Q: The target is an anti-sigma factor antagonist from Streptomyces: MSGALRVHIVEERGRLAVVAAAGDLDMSTAGDFHNAATGLIAEHPDLVVDLAGVEFCDSSGFNALLRVQRRVHEAGGRFALAAAPEPVARLLTLAGGGDDLFALYRGWEQGAEALSR

The starting nanobody, numbered sequentially along its chain: QVQLVETGGGLVQAGGSLRLSCAASGSTSGIYVVGWFRQAPGKEREFVATIFVDIGFTYYADSVKGRFTISRDNGKNMVYLQMHSLKPEDTAIYYCAALVKSGRGRPTQYLYWGQGTQVTVSS

Folding the sequences together gives this model.
Amino acid sequence: MSGALRVHIVEERGRLAVVAAAGDLDMSTAGDFHNAATGLIAEHPDLVVDLAGVEFCDSSGFNALLRVQRRVHEAGGRFALAAAPEPVARLLTLAGGGDDLFALYRGWEQGAEALSR
Amino acid sequence: QVQLVETGGGLVQAGGSLRLSCAASGSTSGIYVVGWFRQAPGKEREFVATIFVDIGFTYYADSVKGRFTISRDNGKNMVYLQMHSLKPEDTAIYYCAALVKSGRGRPTQYLYWGQGTQVTVSS
Repeated sequence: MSGALRVHIVEERGRLAVVAAAGDLDMSTAGDFHNAATGLIAEHPDLVVDLAGVEFCDSSGFNALLRVQRRVHEAGGRFALAAAPEPVARLLTLAGGGDDLFALYRGWEQGAEALSR
Repeated sequence: QVQLVETGGGLVQAGGSLRLSCAASGSTSGIYVVGWFRQAPGKEREFVATIFVDIGFTYYADSVKGRFTISRDNGKNMVYLQMHSLKPEDTAIYYCAALVKSGRGRPTQYLYWGQGTQVTVSS
């Protein structure tokens, strides 16, 4: 069965939104993820994506993260990923460790604090 | 099961060029990320370059930007690392690694490493 993805808002305050994604971030779900995340940018240009619930991520999912980051940066905001689980972390490792591509935090709370400064 | 074999290493003078090849065999249809890493004696393995083969995204370590180019040939299951303007600091064993998805629905991810090829840059 192709994966489903759930996206929900964890926190909103001022410029900041935190969203959590759970399930599969892949070709069948990347569009919905992108639309949900970018729909928040007008009111909340700073965005943290909590990845703790992501069980699988392929090239389409990775590209969606890059595209959302680009949209956030174009809006003058900051973008961070949090709590990348092993399947996502392994993919980020082959993409240069991820620290140069994305701001990475252990948990969404740390990411939210960082982006609030 | 995927097997990766690096070729193209050797001895080269500083300022010279080499092209490394990463040849994949076995169940290769699921390969979606290929990366190059290197390890110099006494140092930890470090990232060099990556390509997401299905979307064409490439990314490079700062130390090699502008000098190295990663590319692929899907018809031959080959990924290349073209190295120019080589420096003694580029001396290392170079490894390719691949992330492979297998199955339908929620595919299983597997990470495979090659055995490495030596690059030696003399001053």

All structures and binding effects here are computed, not measured.

What does Ile31Asn do in the binder's CDR1?

A: Predicted affinity is higher, and this mutant becomes the incumbent. Neither residue touches the target steadily, so the cause is unclear, although binder Tyr59 and Gln109 gain hydrogen bonds to target Asp100 and Arg90.

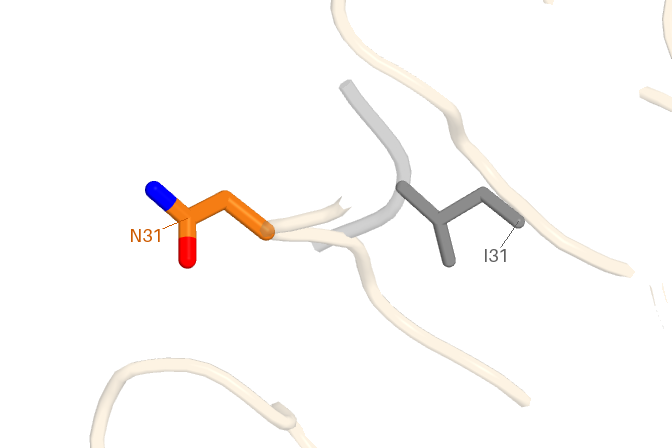
Ile31Asn, with the old binder overlaid on the new pose, old side chain gray and new orange; target residues, blue in close-ups, are too distant to appear. Only one of the repeated predictions is pictured each time, with dashes for its possible hydrogen bonds; the description keeps to bonds found in a majority of the models.

Q: What about Tyr59Asn+Tyr110Glu?

A: The calculation favors the pair, and both carry forward. In CDR2, Tyr59 lay against target Asp100 and Leu101; the shorter Asn instead hydrogen-bonds to the backbone of target Ala95, which may suit this helix end. Position 110, in CDR3, makes no steady contact. Neither change can be credited alone.

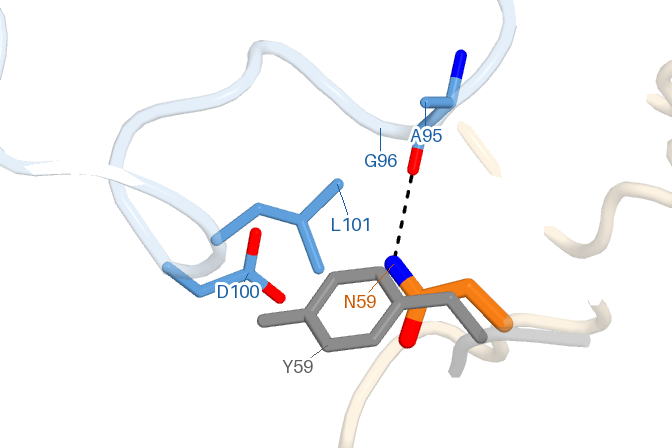
Tyr59Asn beside target Ala95, Gly96, Asp100 and Leu101.

Q: And Val33Leu+Thr50Asp+Phe57Thr?

A: This is computed to be strongly unfavorable. Leu33 keeps target Leu94 and adds Ala95, while Asp50 trades a backbone hydrogen bond at target Leu94 for bonds at Ala95 and Gly96. Thr57, however, loses the hold Phe had on target Phe62, Leu66 and Leu101. Uncovering that hydrophobic patch is one plausible cost.

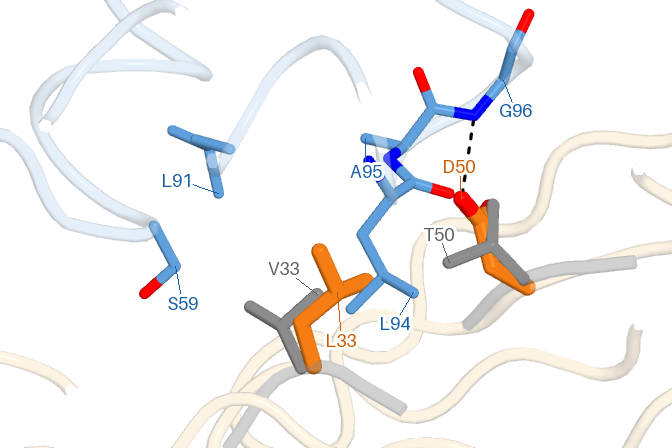
Thr50Asp and Val33Leu near target Leu94, Ala95 and Gly96.

Q: How does Phe52Tyr+Asp54Tyr+Ile55Val fare in CDR2?

A: It is far less likely to bind, by the model, and finds no reliable placement. In the incumbent, Phe52 sits among target Ser59, Phe62, Leu91 and Ala95, Asp54 grazes Ser59, and Ile55 meets Ser59 and Asn63. The responsible change cannot be singled out.

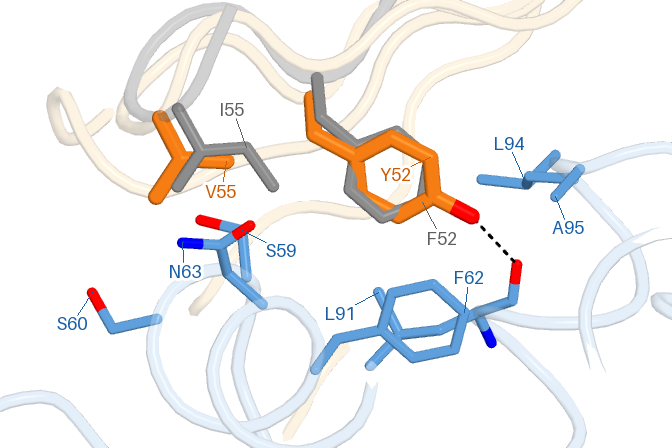
Phe52Tyr and Ile55Val with target Ser59, Phe62, Asn63 and Leu91.

Q: What comes of Asn31Ile+Gly56Asp+Asn59Tyr?

A: Predicted affinity is lower. Binder positions 31 and 56 have no steady contact. The restored Tyr59 reaches target Gly96, Asp100 and Leu101, bonding to the Asp100 backbone, but gives up the Ala95 hydrogen bond. A broader footprint need not be a better one.

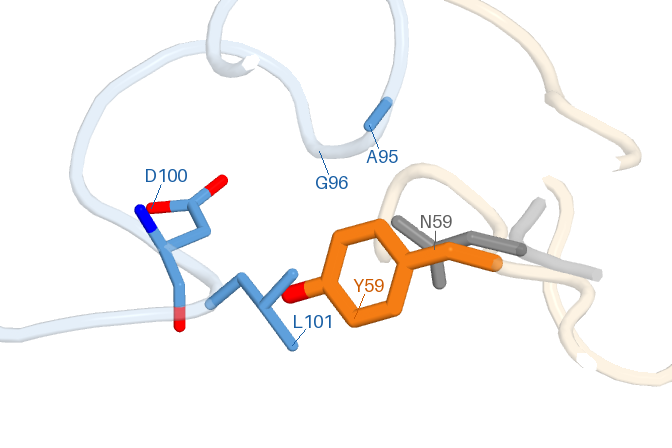
Asn59Tyr among target Ala95, Gly96, Asp100 and Leu101.

Q: What about Ile55Leu+Phe57Ile+Leu99Lys?

A: The calculation strongly disfavors it, leaving its position uncertain. Leu99, in CDR3, lay against target Arg90, Leu91 and Leu94. Lys would bring positive charge beside an arginine and two leucines, while Ile57 lacks the ring that covered target Phe62. Either could hurt, as could reshaping position 55.

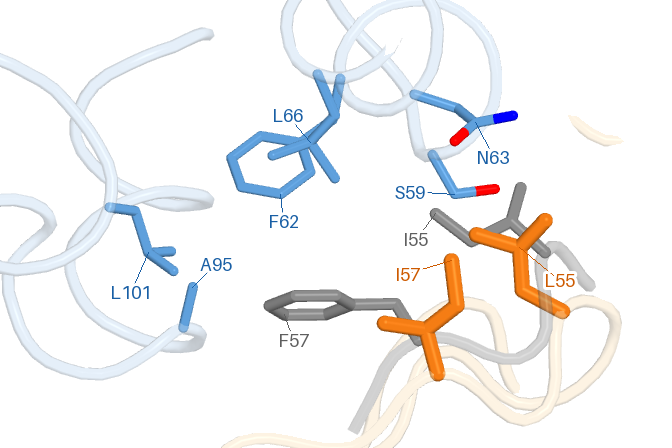
Phe57Ile and Ile55Leu, overlaid on the incumbent's pose, near target Phe62, Asn63, Leu66 and Leu101.

Q: And Phe52Tyr+Pro107Val?

A: These are predicted to be very harmful. Tyr52 loses target Ser59 but keeps Phe62, Leu91 and Ala95, adding backbone hydrogen bonds to the latter two. Val107 touches target Phe56, as Pro did. Burying a hydroxyl may cost more than its bonds repay, though losing proline's rigidity could also matter.

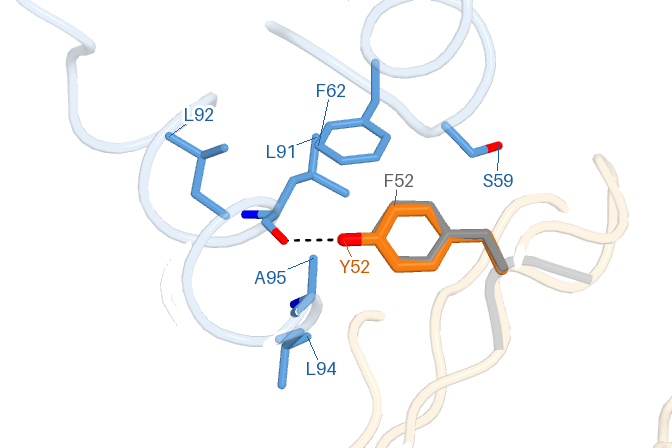
Phe52Tyr among target Ser59, Phe62, Leu91 and Ala95.

Q: What does Asn31Ile+Asn59Tyr do with Gly56 retained?

A: Predicted affinity is much lower. Tyr59 again exchanges target Ala95 for Asp100 and Leu101, and binder Phe57 loses Leu101. This supports keeping the asparagines as a pair. The milder loss when Asp56 accompanied these reversions hints that it helps, without direct contact.

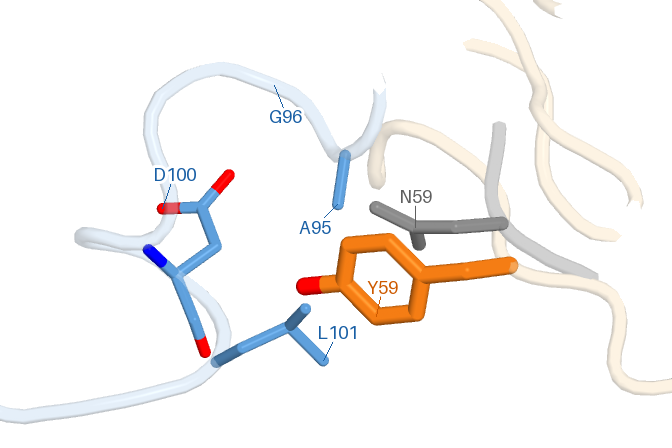
Asn59Tyr with target Ala95, Gly96, Asp100 and Leu101.

Q: What about Phe52Gly alone?

A: It is computed to be highly unfavorable. Gly keeps none of the ring's contacts, and binder Thr50 and Leu99 both let go of target Leu94. This isolated change suggests that Phe52 fills a hydrophobic hollow and also steadies its neighbors.

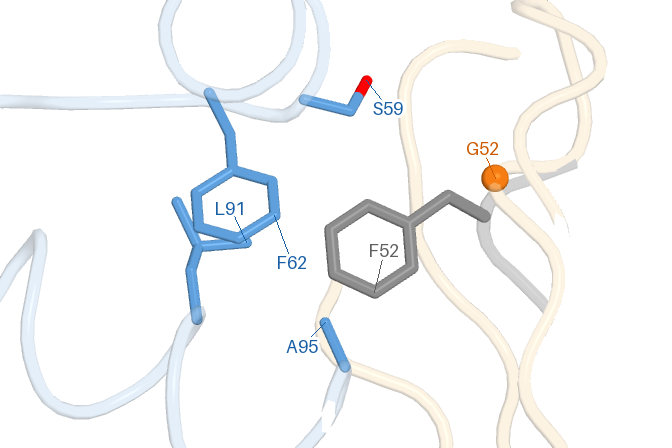
Phe52Gly facing target Ser59, Phe62, Leu91 and Ala95.

Q: And Val33His+Ala97Gly?

A: The pair is predicted to be harmless but no gain, so the incumbent stays. In CDR1, His33 meets target Ser59 instead of Leu94; binder Phe52 picks up Leu94, perhaps compensating. Position 97, in CDR3, only brushes that leucine either way.

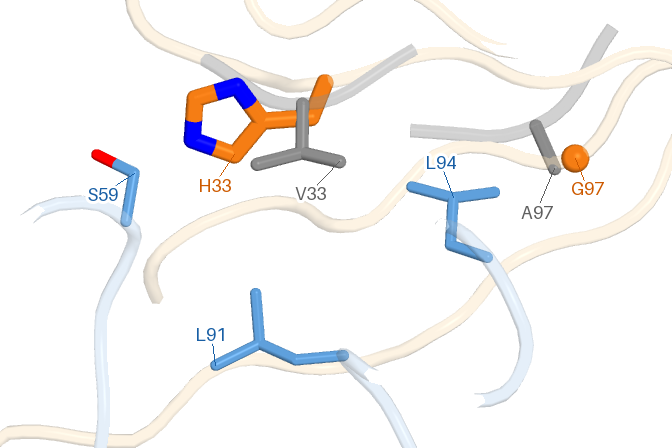
Val33His and Ala97Gly near target Ser59, Leu91 and Leu94.

Q: How does Phe57Trp+Pro107Trp+Gln109Tyr fare?

A: By the model, it is much less likely to bind, and no dependable arrangement emerges. Pro107 and Gln109 lay against target Phe56, and Phe57 covered its hydrophobic patch. All three replacements are bulkier, so crowding is possible.

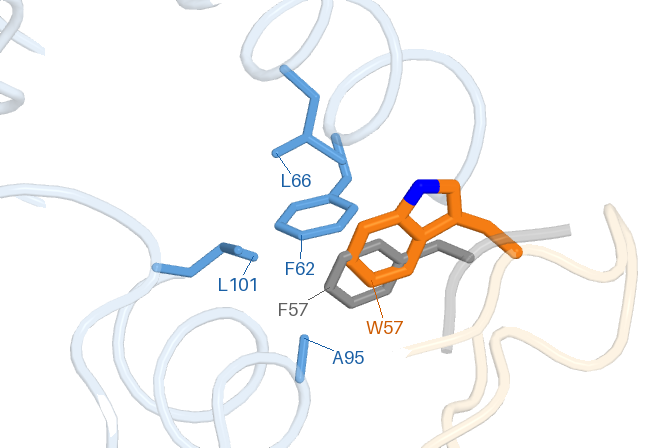
Phe57Trp near target Phe62, Leu66, Ala95 and Leu101.

Q: What about Asn31Ser+Pro107Ala?

A: Predicted affinity is about unchanged, and neither is kept. Ser31 stays clear of the target, and Ala107 preserves the contact with target Phe56. Proline thus seems dispensable, shifting suspicion in Phe52Tyr+Pro107Val toward Tyr52, though Val is not Ala.

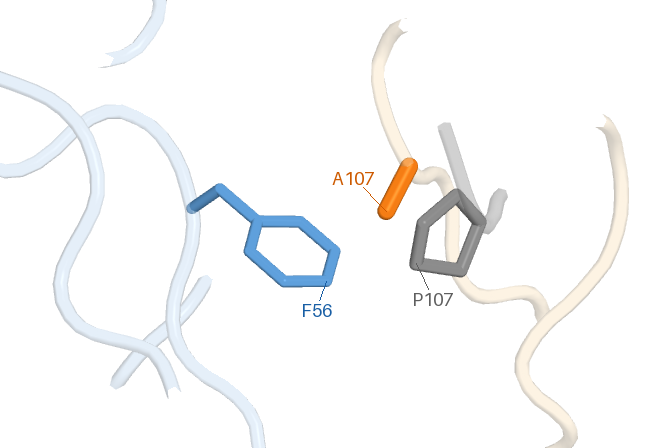
Pro107Ala against target Phe56.

Q: And Phe52Trp+Ile55Met+Leu99Ile?

A: This mutant is strongly disfavored by the calculation. The binder shifts: Trp52 reaches target Asp58 but leaves Leu91, Met55 only skims target Ser59 and Ser60, and binder Thr50 loses its hydrogen bond. Ile99 keeps Leu's partners. The larger ring may not fit the hollow.

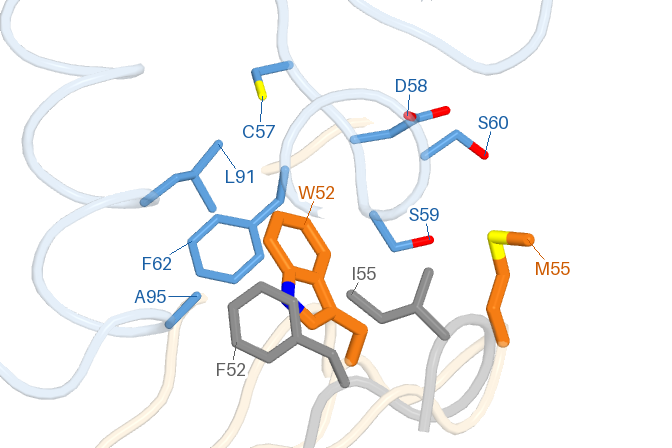
Phe52Trp and Ile55Met near target Asp58, Ser59, Phe62 and Leu91.

Q: What does Ile55Met do alone?

A: It is predicted to be harmful. Met still touches target Ser59 and Asn63, but binder Phe52 loses target Leu91. Branched Ile may brace this loop better than flexible Met.

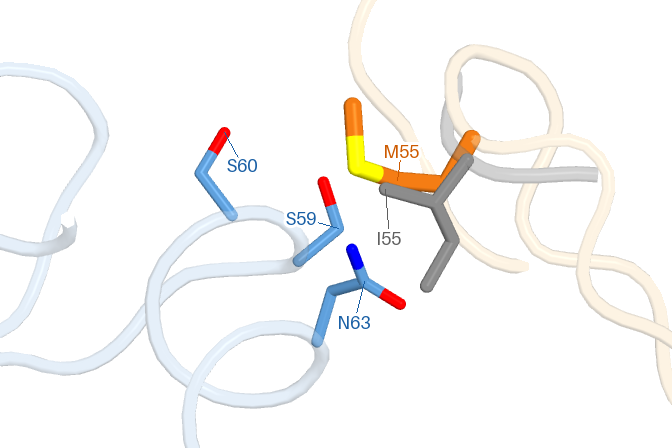
Ile55Met beside target Ser59, Ser60 and Asn63.

Q: And Ile55Arg?

A: Predicted affinity is far lower. Arg keeps target Asn63 and hydrogen-bonds to Ser60, yet binder Phe52 loses target Leu91 and binder Leu99 loses target Leu94. As with Met, a long side chain seems to unsettle nearby hydrophobic contacts.

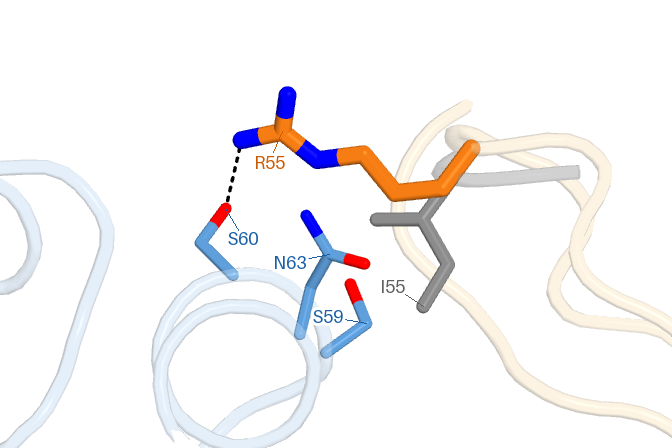
Ile55Arg beside target Ser59, Ser60 and Asn63.

Q: What about Gly56Asp+Lys101Trp+Leu111Glu?

A: This is computed to be favorable and becomes the incumbent. In CDR3, Lys101 had no steady partner; Trp spreads across target Phe56, Asp58, Ser59 and Leu91 and hydrogen-bonds to the Cys57 backbone. Glu111 trades contact with target Leu94 for a salt bridge to Arg90, while Asp56 stays clear. The added surface and charge pairing plausibly outweigh losses, including binder Arg106's salt bridge to target Asp24, but the three changes share the credit.

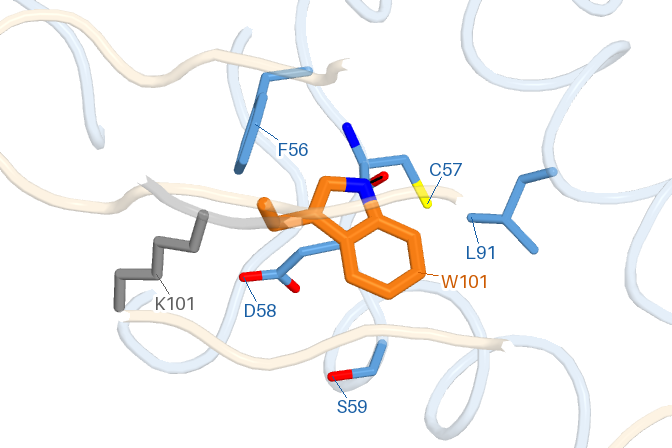
Lys101Trp against target Phe56, Cys57, Asp58, Ser59 and Leu91.

Q: And Phe52Leu+Phe57Ile+Leu99Phe?

A: The model finds it far less likely to bind, with no trustworthy placement. Both CDR2 rings that touched target Phe62 are gone, and a bulkier side chain replaces the Leu beside target Leu91 and Leu94. Keeping hydrophobicity without shape appears insufficient.

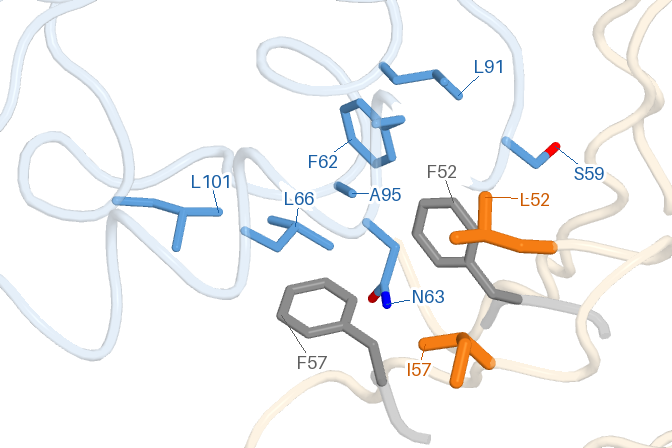
Phe52Leu and Phe57Ile near target Phe62, Leu66, Leu91 and Leu101.

Q: Which design is best overall?

A: The one carrying Ile31Asn+Gly56Asp+Tyr59Asn+Lys101Trp+Tyr110Glu+Leu111Glu, with a confidently modelled interface and much higher predicted affinity than the start: QVQLVETGGGLVQAGGSLRLSCAASGSTSGNYVVGWFRQAPGKEREFVATIFVDIDFTNYADSVKGRFTISRDNGKNMVYLQMHSLKPEDTAIYYCAALVWSGRGRPTQEEYWGQGTQVTVSS

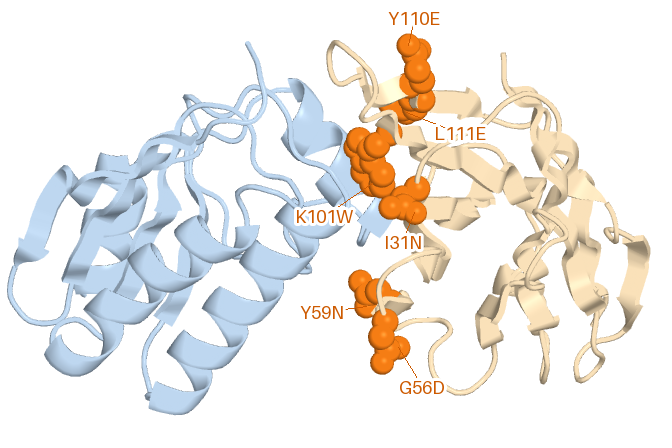
The final complex, target pale blue and binder pale orange, with side chains that differ from the start as orange spheres.

Q: What does this target want from a binder?

A: The predictions favor well-fitted hydrophobic side chains over its helices: Phe52 against target Phe62 and Ala95, Phe57 over Phe62, Leu66 and Leu101, compact Ile55 beside Asn63, and Leu99 against Leu91 and Leu94. Framework Phe37 and Phe47 cover the stretch from target Thr93 to Gly97. Evidence is most direct for positions 52 and 55, which were changed alone.

Around this core, they favor small polar Thr50 and Asn59 bonding to the target backbone at Leu94 and Ala95 and, as part of a combined change, a broad Trp101 by target Phe56 with acidic Glu111 facing Arg90. Asn31 helps for unclear reasons, and positions 33, 97 and 107 tolerate some variation.

They disfavor removing the ring at 52, long side chains at 55, and every tested combination that replaces Phe52, Phe57 or Leu99. Extra hydrogen bonds do not appear to make up for a disturbed hydrophobic core.